The target was formate dehydrogenase from Actinomycetota, possibly a single domain of it.

Target sequence: MITERLVAMANQIALGVPDRRHVSEQVAVHLRSFWAPSMIDELAAYAPAHEGELQPEVLAALAVLRPQEVSHG

Starting antibody Fv, numbered sequentially along each chain: VH: QVQLVQSGAEVKKPGASVKVSCKASGYTDTNLNANWMRQAPGQGLEWMGWIVEIGNVTTYADKFQGRVTFTLDTSISTAYMELSRLRSDDTAVYYCARPLDYSGPGSPLAIWGQGTLVTVSS VL: DVVMTQSPLSLPVTLGQPASISCRSSQSLLSSDGDNRLHWYLQKPGQSPQLLIYEASNRFSGVPDRFSGSGSGTDFTLKISRVEAEDVGVYYCMQNYDIPYTFGQGTKLEIK

Structure prediction before any mutation:
Amino acid sequence: MITERLVAMANQIALGVPDRRHVSEQVAVHLRSFWAPSMIDELAAYAPAHEGELQPEVLAALAVLRPQEVSHG
Amino acid sequence: QVQLVQSGAEVKKPGASVKVSCKASGYTDTNLNANWMRQAPGQGLEWMGWIVEIGNVTTYADKFQGRVTFTLDTSISTAYMELSRLRSDDTAVYYCARPLDYSGPGSPLAIWGQGTLVTVSS
Amino acid sequence: DVVMTQSPLSLPVTLGQPASISCRSSQSLLSSDGDNRLHWYLQKPGQSPQLLIYEASNRFSGVPDRFSGSGSGTDFTLKISRVEAEDVGVYYCMQNYDIPYTFGQGTKLEIK
């Protein structure tokens, strides 16, 4: 899966959630329910250096699904 | 109790297209979705991709990219799979399947349609 | 693509005896959230696949307790403690860790 496609898909999901009060929660539920773990992992690895390319609610959902690990030396 | 009911068997000639329907019944879900698989005669199962209502997002297995299209009609709780430029090796039983609810990690495909035989012959 | 390899491909079993089916994946199916994305299905003759075991070891609702699953990472096992006539069919392991989702070749269980 091309990372650019994953970014576009996640943003489309966020923009498509009808209940605008719960967008980040619905994005997280969707990714958890339908995305392969490898797709979530790839998007979560990409996001920190490219936050401007993602809807804020996608970033919030990724933080829930893949919390940042403490950096180890 | 959710059921997936698929359209009936079809016979097609090479080069044609087929559109298989998958209707969800038994209770209303706010997020219509489907995974599509196929099984050639005497062979194993092959995943074709999925579609979900929120965001109208699709994912196609690379093997089918360019020949398959997934759509939804939410007004009648129905998912569709259309396969174009049919070949004889597209002869298979086509299945729709979905997870139960959004609940549960790993969202296994718990609910399957009964299958739709598509035969492609001259 | 993740390759799923089942063993044996044909499994004749005496009624009332145990059965065991192996599934090996070409990469680990253990996700970072701790779940193995490995599932077992039974396809009875003329029927759609039905879910038996999800996430390696959890029995799906309505599945008899004579079915059990075990394993982690790349090696998984489905066991039937006492085979009954209704258990006849083809068993598939399936992974949804990475797309495309893939199935094993199937293990045909039959009563000898």

All structures and binding outcomes here were predicted by computation, and none was measured.

## Candidate 1

VL Y97P/I99L was predicted to be severely damaging relative to the starting design. In CDR-L3, VL Y97 had rested against target P37 and S38 and hydrogen-bonded to S38 through its backbone, while VL I99 had met target M1 and M39. The mutant could not be placed reliably. Proline may have distorted the bonding backbone, though neither mutation was tested alone.

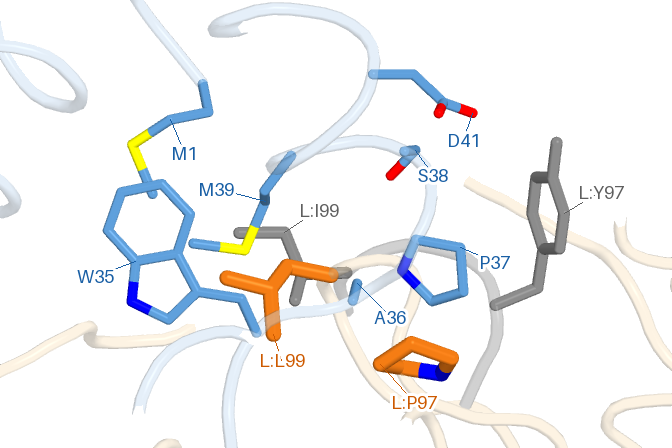
VL Y97P/I99L overlaid on the earlier pose near target M1, P37, S38 and M39, with old side chains gray, new ones orange and target residues blue. Here and below, any dashes link polar atoms that lie close in one sampled model; only those that persist from model to model count as bonds in the text.

## Candidate 2

VH V52L/L100P was predicted to be damaging. VH V52 in CDR-H2 had lain against target H30 and F34, whereas VH L100 in CDR-H3 had no steady contact. No dependable complex emerged. Leucine may have crowded the aromatic rings, or proline may have altered its loop.

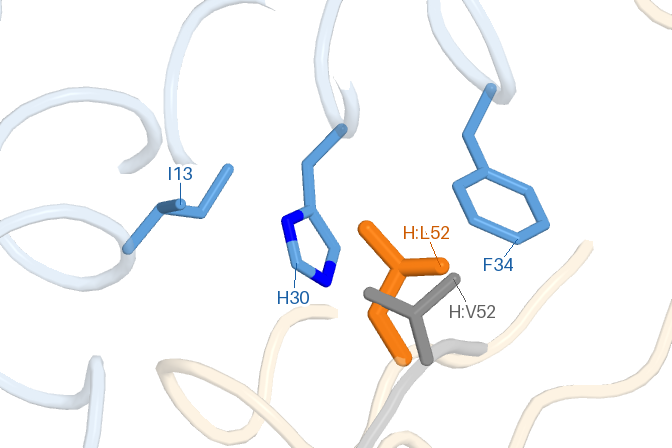
VH V52L beside target I13, H30 and F34.

## Candidate 3

Combining VH G106R with VL N96Y was also damaging in the prediction. VH G106 had only grazed target R32, as VL N96 had target A36 and P37. The mutant's placement was uncertain, perhaps because these CDR3 sites lacked room for large side chains.

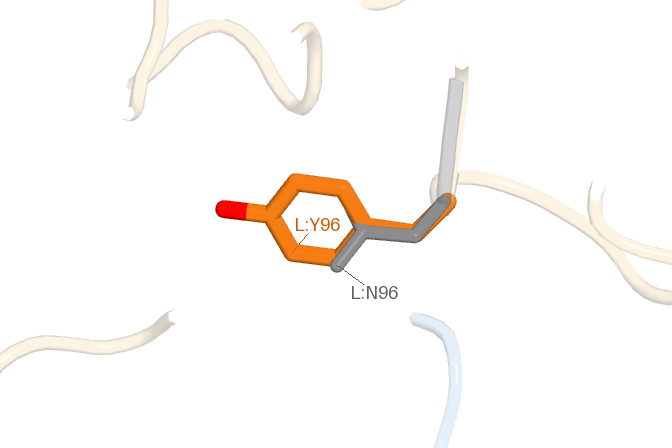
VL N96Y, with no target residue near enough to draw.

## Candidate 4

On its own, VL Y97L was predicted to be severely damaging. No reliable pose remained. Leucine can form the same backbone hydrogen bonds as tyrosine, so the ring lying against target P37 and S38 probably mattered in itself.

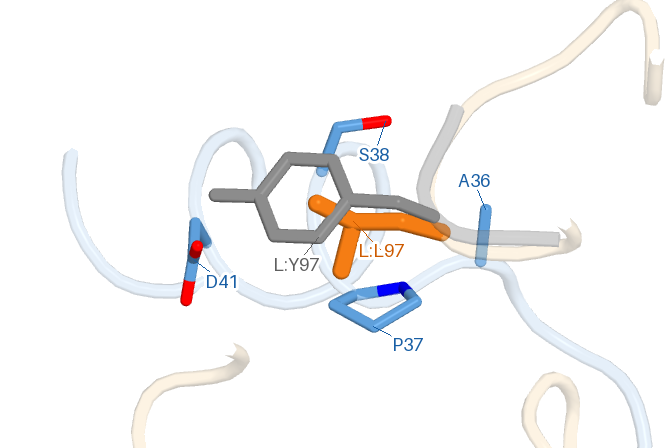
VL Y97L overlaid on the earlier pose near target A36, P37, S38 and D41.

## Candidate 5

VH N33M/P105Y was predicted to be tolerated, without a gain, and was not kept. Methionine in CDR-H1 touched target F34 as asparagine had, while tyrosine in CDR-H3 gave up proline's faint contact with target R32. Neither original side chain seemed essential.

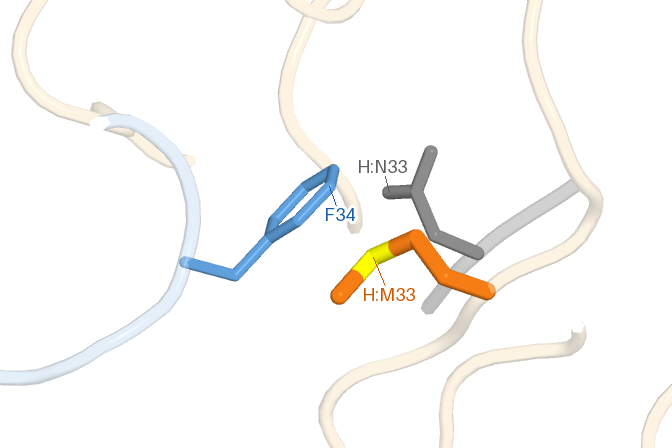
VH N33M beside target F34.

## Candidate 6

The prediction for VH S107A with VL N96V was severely damaging. VH S107 in CDR-H3 had touched target S33 and hydrogen-bonded to its backbone. Alanine lacks the necessary hydroxyl, a plausible reason why no clear pose formed, although the VL mutation may have contributed.

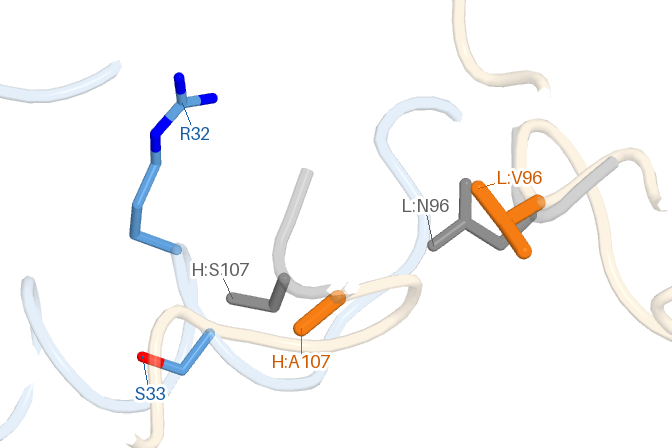
VH S107A and VL N96V overlaid on the earlier pose near target R32 and S33.

## Candidate 7

VH G106N alone was predicted to be highly damaging. The glycine's slight contact with target R32 hardly explained the loss of a dependable pose. CDR-H3 may have needed a backbone shape that glycine adopts most easily.

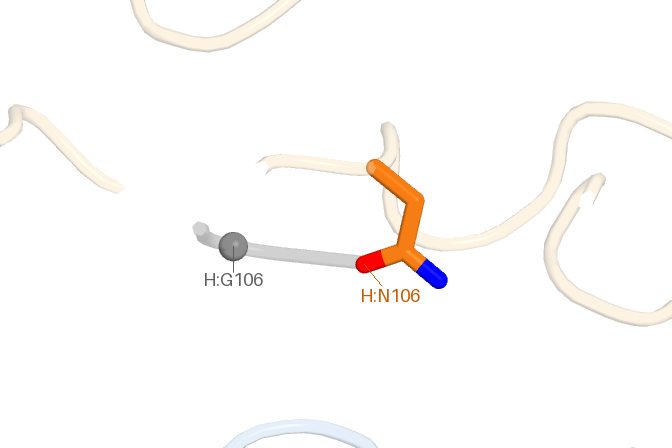
VH G106N overlaid on the earlier pose, with no target residue close enough to show.

## Candidate 8

VH P105K was predicted to be advantageous and became the running best. Lysine put a positive charge near target R32, itself positive, so charge did not explain the gain. Elsewhere, the backbones of VH G55 and G104 gained hydrogen bonds to target Q12 and S33, respectively. Packing was lost between VH S107 and target S33, and between VL Y97 and target S38. Removing proline may have let the loop resettle, but tyrosine here had brought no gain in candidate 5, alongside another mutation.

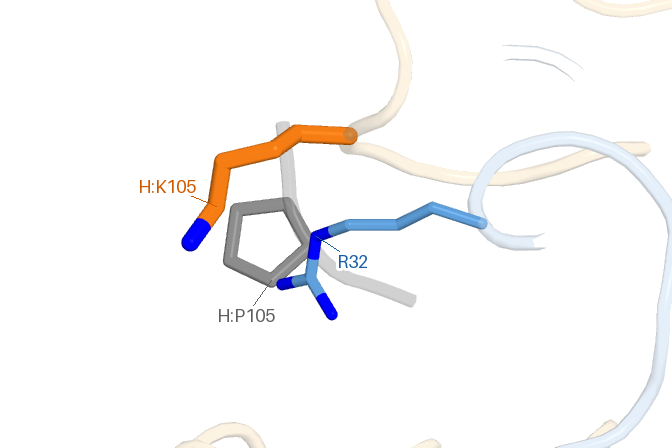
VH P105K beside target R32.

## Candidate 9

Against the new running best, VH V57I with VL Y101R was predicted to be severely damaging. VH V57 had nestled against target M9, Q12 and I13, and VL Y101 had hydrogen-bonded to the backbone of target F34. No trustworthy pose showed whether added bulk, added charge or both were responsible.

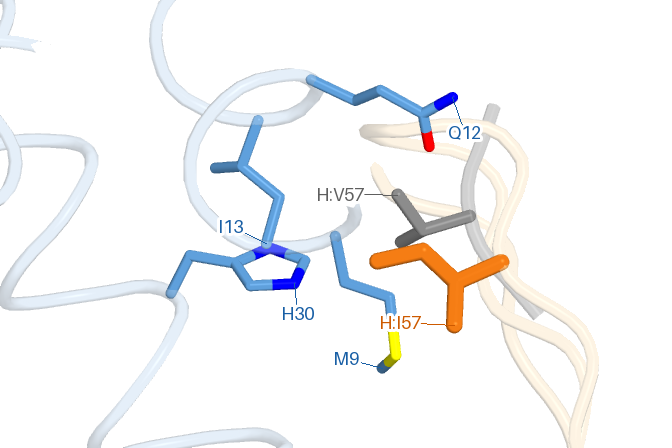
VH V57I among target M9, Q12, I13 and H30.

## Candidate 10

VL D33E/I99Y came out as damaging in the prediction. The glutamate in CDR-L1 kept the salt bridge to target R32 and added one to target R66. The tyrosine reached target M1 and A36 as well as M39, which isoleucine had touched. These richer contacts did not explain the decline.

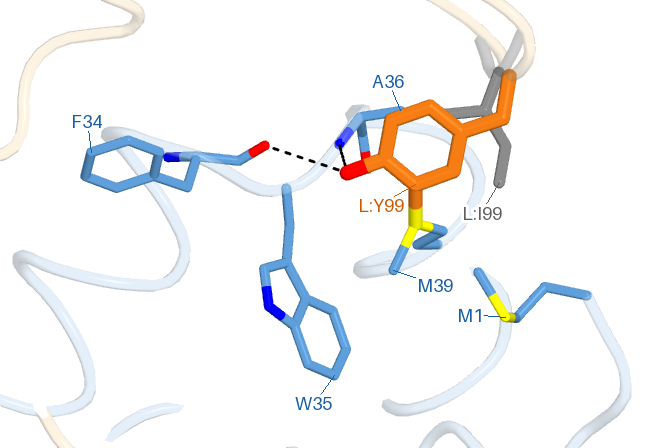
VL I99Y near target M1, A36 and M39.

## Candidate 11

VH T30K/Y102I was predicted to be neutral, leaving the running best unchanged. VH position 30 made no steady contact in either form. In CDR-H3, tyrosine had touched target V29 and F34, and isoleucine kept only F34, suggesting that a smaller hydrophobic group could suffice.

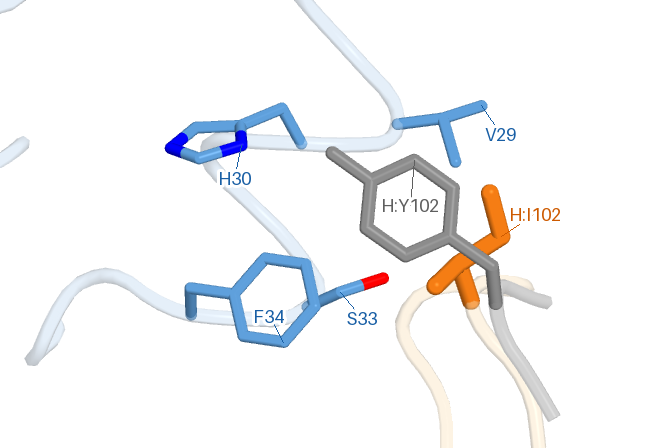
VH Y102I near target V29, H30, S33 and F34.

## Candidate 12

Predicted to be advantageous, VH A34I/V52S was carried forward. VH position 34 in CDR-H1 had no steady target contact before or after, while serine only brushed target H30 and F34, where valine had packed. Serine may have eased crowding, or isoleucine may have supported the loops from within.

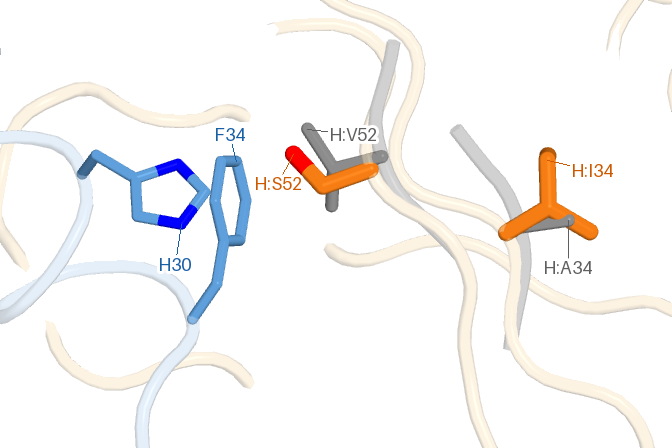
VH A34I/V52S with target H30 and F34.

## Candidate 13

VH S52G/G104R was predicted to be severely damaging. VH S52 had made only light contact, but the backbone of VH G104 had hydrogen-bonded to target S33. The mutant had no convincing pose. Arginine might have disturbed that part of CDR-H3, or glycine might have loosened CDR-H2.

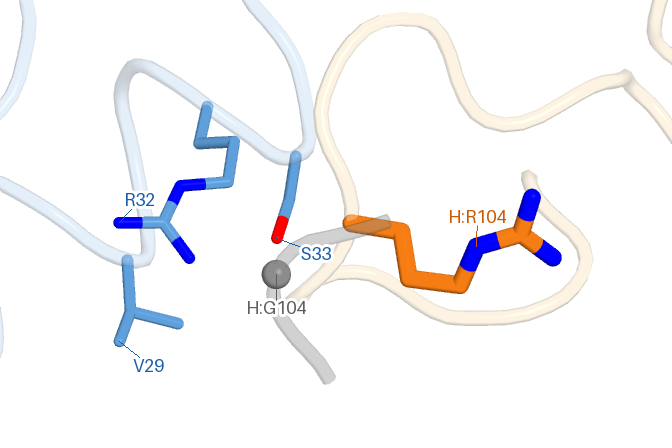
VH G104R overlaid on the earlier pose near target V29, R32 and S33.

## Candidate 14

The single mutation VH G55A was highly damaging in the prediction. This CDR-H2 glycine had skimmed target Q12, I13 and G16, and one added methyl group left no reliable placement. Tight space beside the helix or a glycine-dependent turn could account for this.

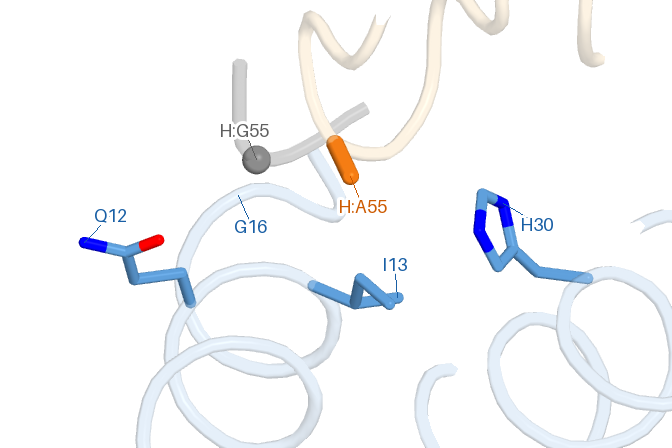
VH G55A near target Q12, I13, G16 and H30.

## Candidate 15

VH N33Y/G106T was predicted to be damaging. Tyrosine preserved the contact with target F34, while threonine lost glycine's light touch on target R32 and S33. Candidate 7 made the glycine replacement the likelier cause, without clearing the tyrosine.

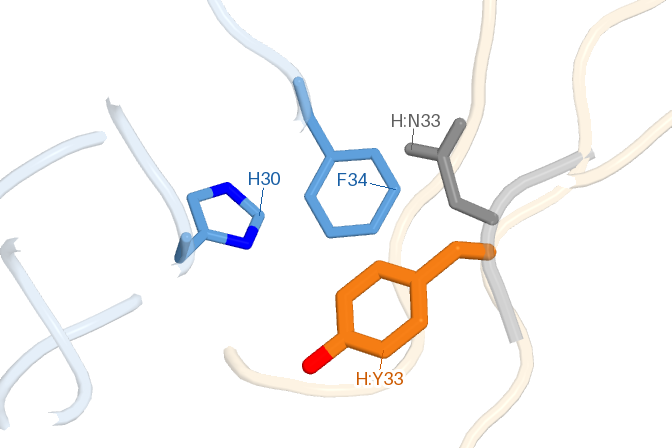
VH N33Y beside target H30 and F34.

## Candidate 16

VH L100P with VL R37Y was predicted to be advantageous, and both mutations joined the running best. Tyrosine in CDR-L1 lay against target P37 as arginine had, and aromatic rings often pair well with proline. VH P100, like the leucine, made no steady contact but may have stiffened CDR-H3. Neither could be credited alone, although the result hinted that VH V52L had been the problem in candidate 2.

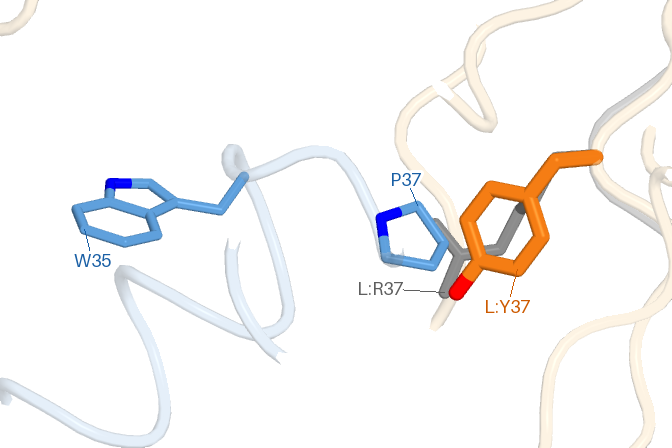
VL R37Y beside target W35 and P37.

## Candidate 17

VH T58Q with VL S32N was predicted to be tolerated, with little change, and was not adopted. VH position 58 kept its hydrogen bond to target R5, probably because it used the backbone. In VL, asparagine traded serine's hydrogen bond to target R66 for one to target D41, while still touching R66.

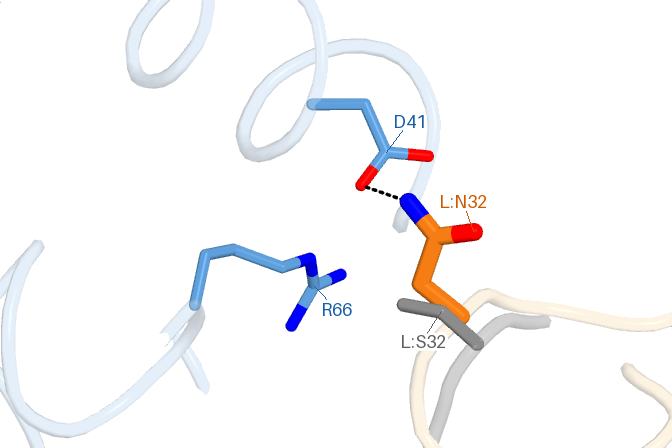
VL S32N near target D41 and R66.

## The final design

Candidate 16 was the best overall, carrying VH A34I/V52S/L100P/P105K and VL R37Y. Together these mutations were predicted to be strongly advantageous over the start, and the interface was modelled with confidence.

Final sequence: VH: QVQLVQSGAEVKKPGASVKVSCKASGYTDTNLNINWMRQAPGQGLEWMGWISEIGNVTTYADKFQGRVTFTLDTSISTAYMELSRLRSDDTAVYYCARPPDYSGKGSPLAIWGQGTLVTVSS VL: DVVMTQSPLSLPVTLGQPASISCRSSQSLLSSDGDNYLHWYLQKPGQSPQLLIYEASNRFSGVPDRFSGSGSGTDFTLKISRVEAEDVGVYYCMQNYDIPYTFGQGTKLEIK

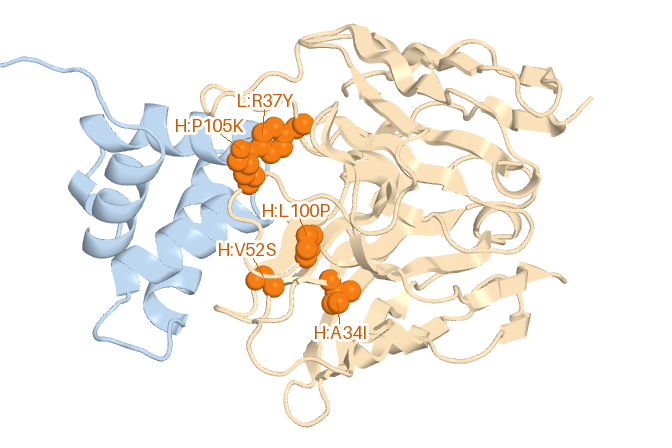
The final complex, with the target pale blue, the binder pale orange and side chains changed from the start as orange spheres.

## What the predictions favored

The predictions favored hydrophobic cover for the target helix bearing M9 and I13, supplied by VH W50, I54 and V57, with VH N33 and P99 against target F34. Target P37 was met by aromatic rings at VL positions 37 and 97, and leucine was a poor substitute at the latter. VL I99 covered target M1 and M39. Hydrogen bonds tied the hydroxyl of VH S107 to the backbone of target S33 and F34, and VL D98 and the VL Y97 backbone to target S38.

They also favored glycine at VH positions 55 and 106 and lysine at VH 105. Paired mutations gave weaker support for serine at VH 52 and 107, glycine at VH 104, isoleucine at VH 34 and proline at VH 100. The clearest things to avoid were removing the VL Y97 ring, adding side chains at VH G55 or G106, and assuming that more contacts meant stronger predicted binding.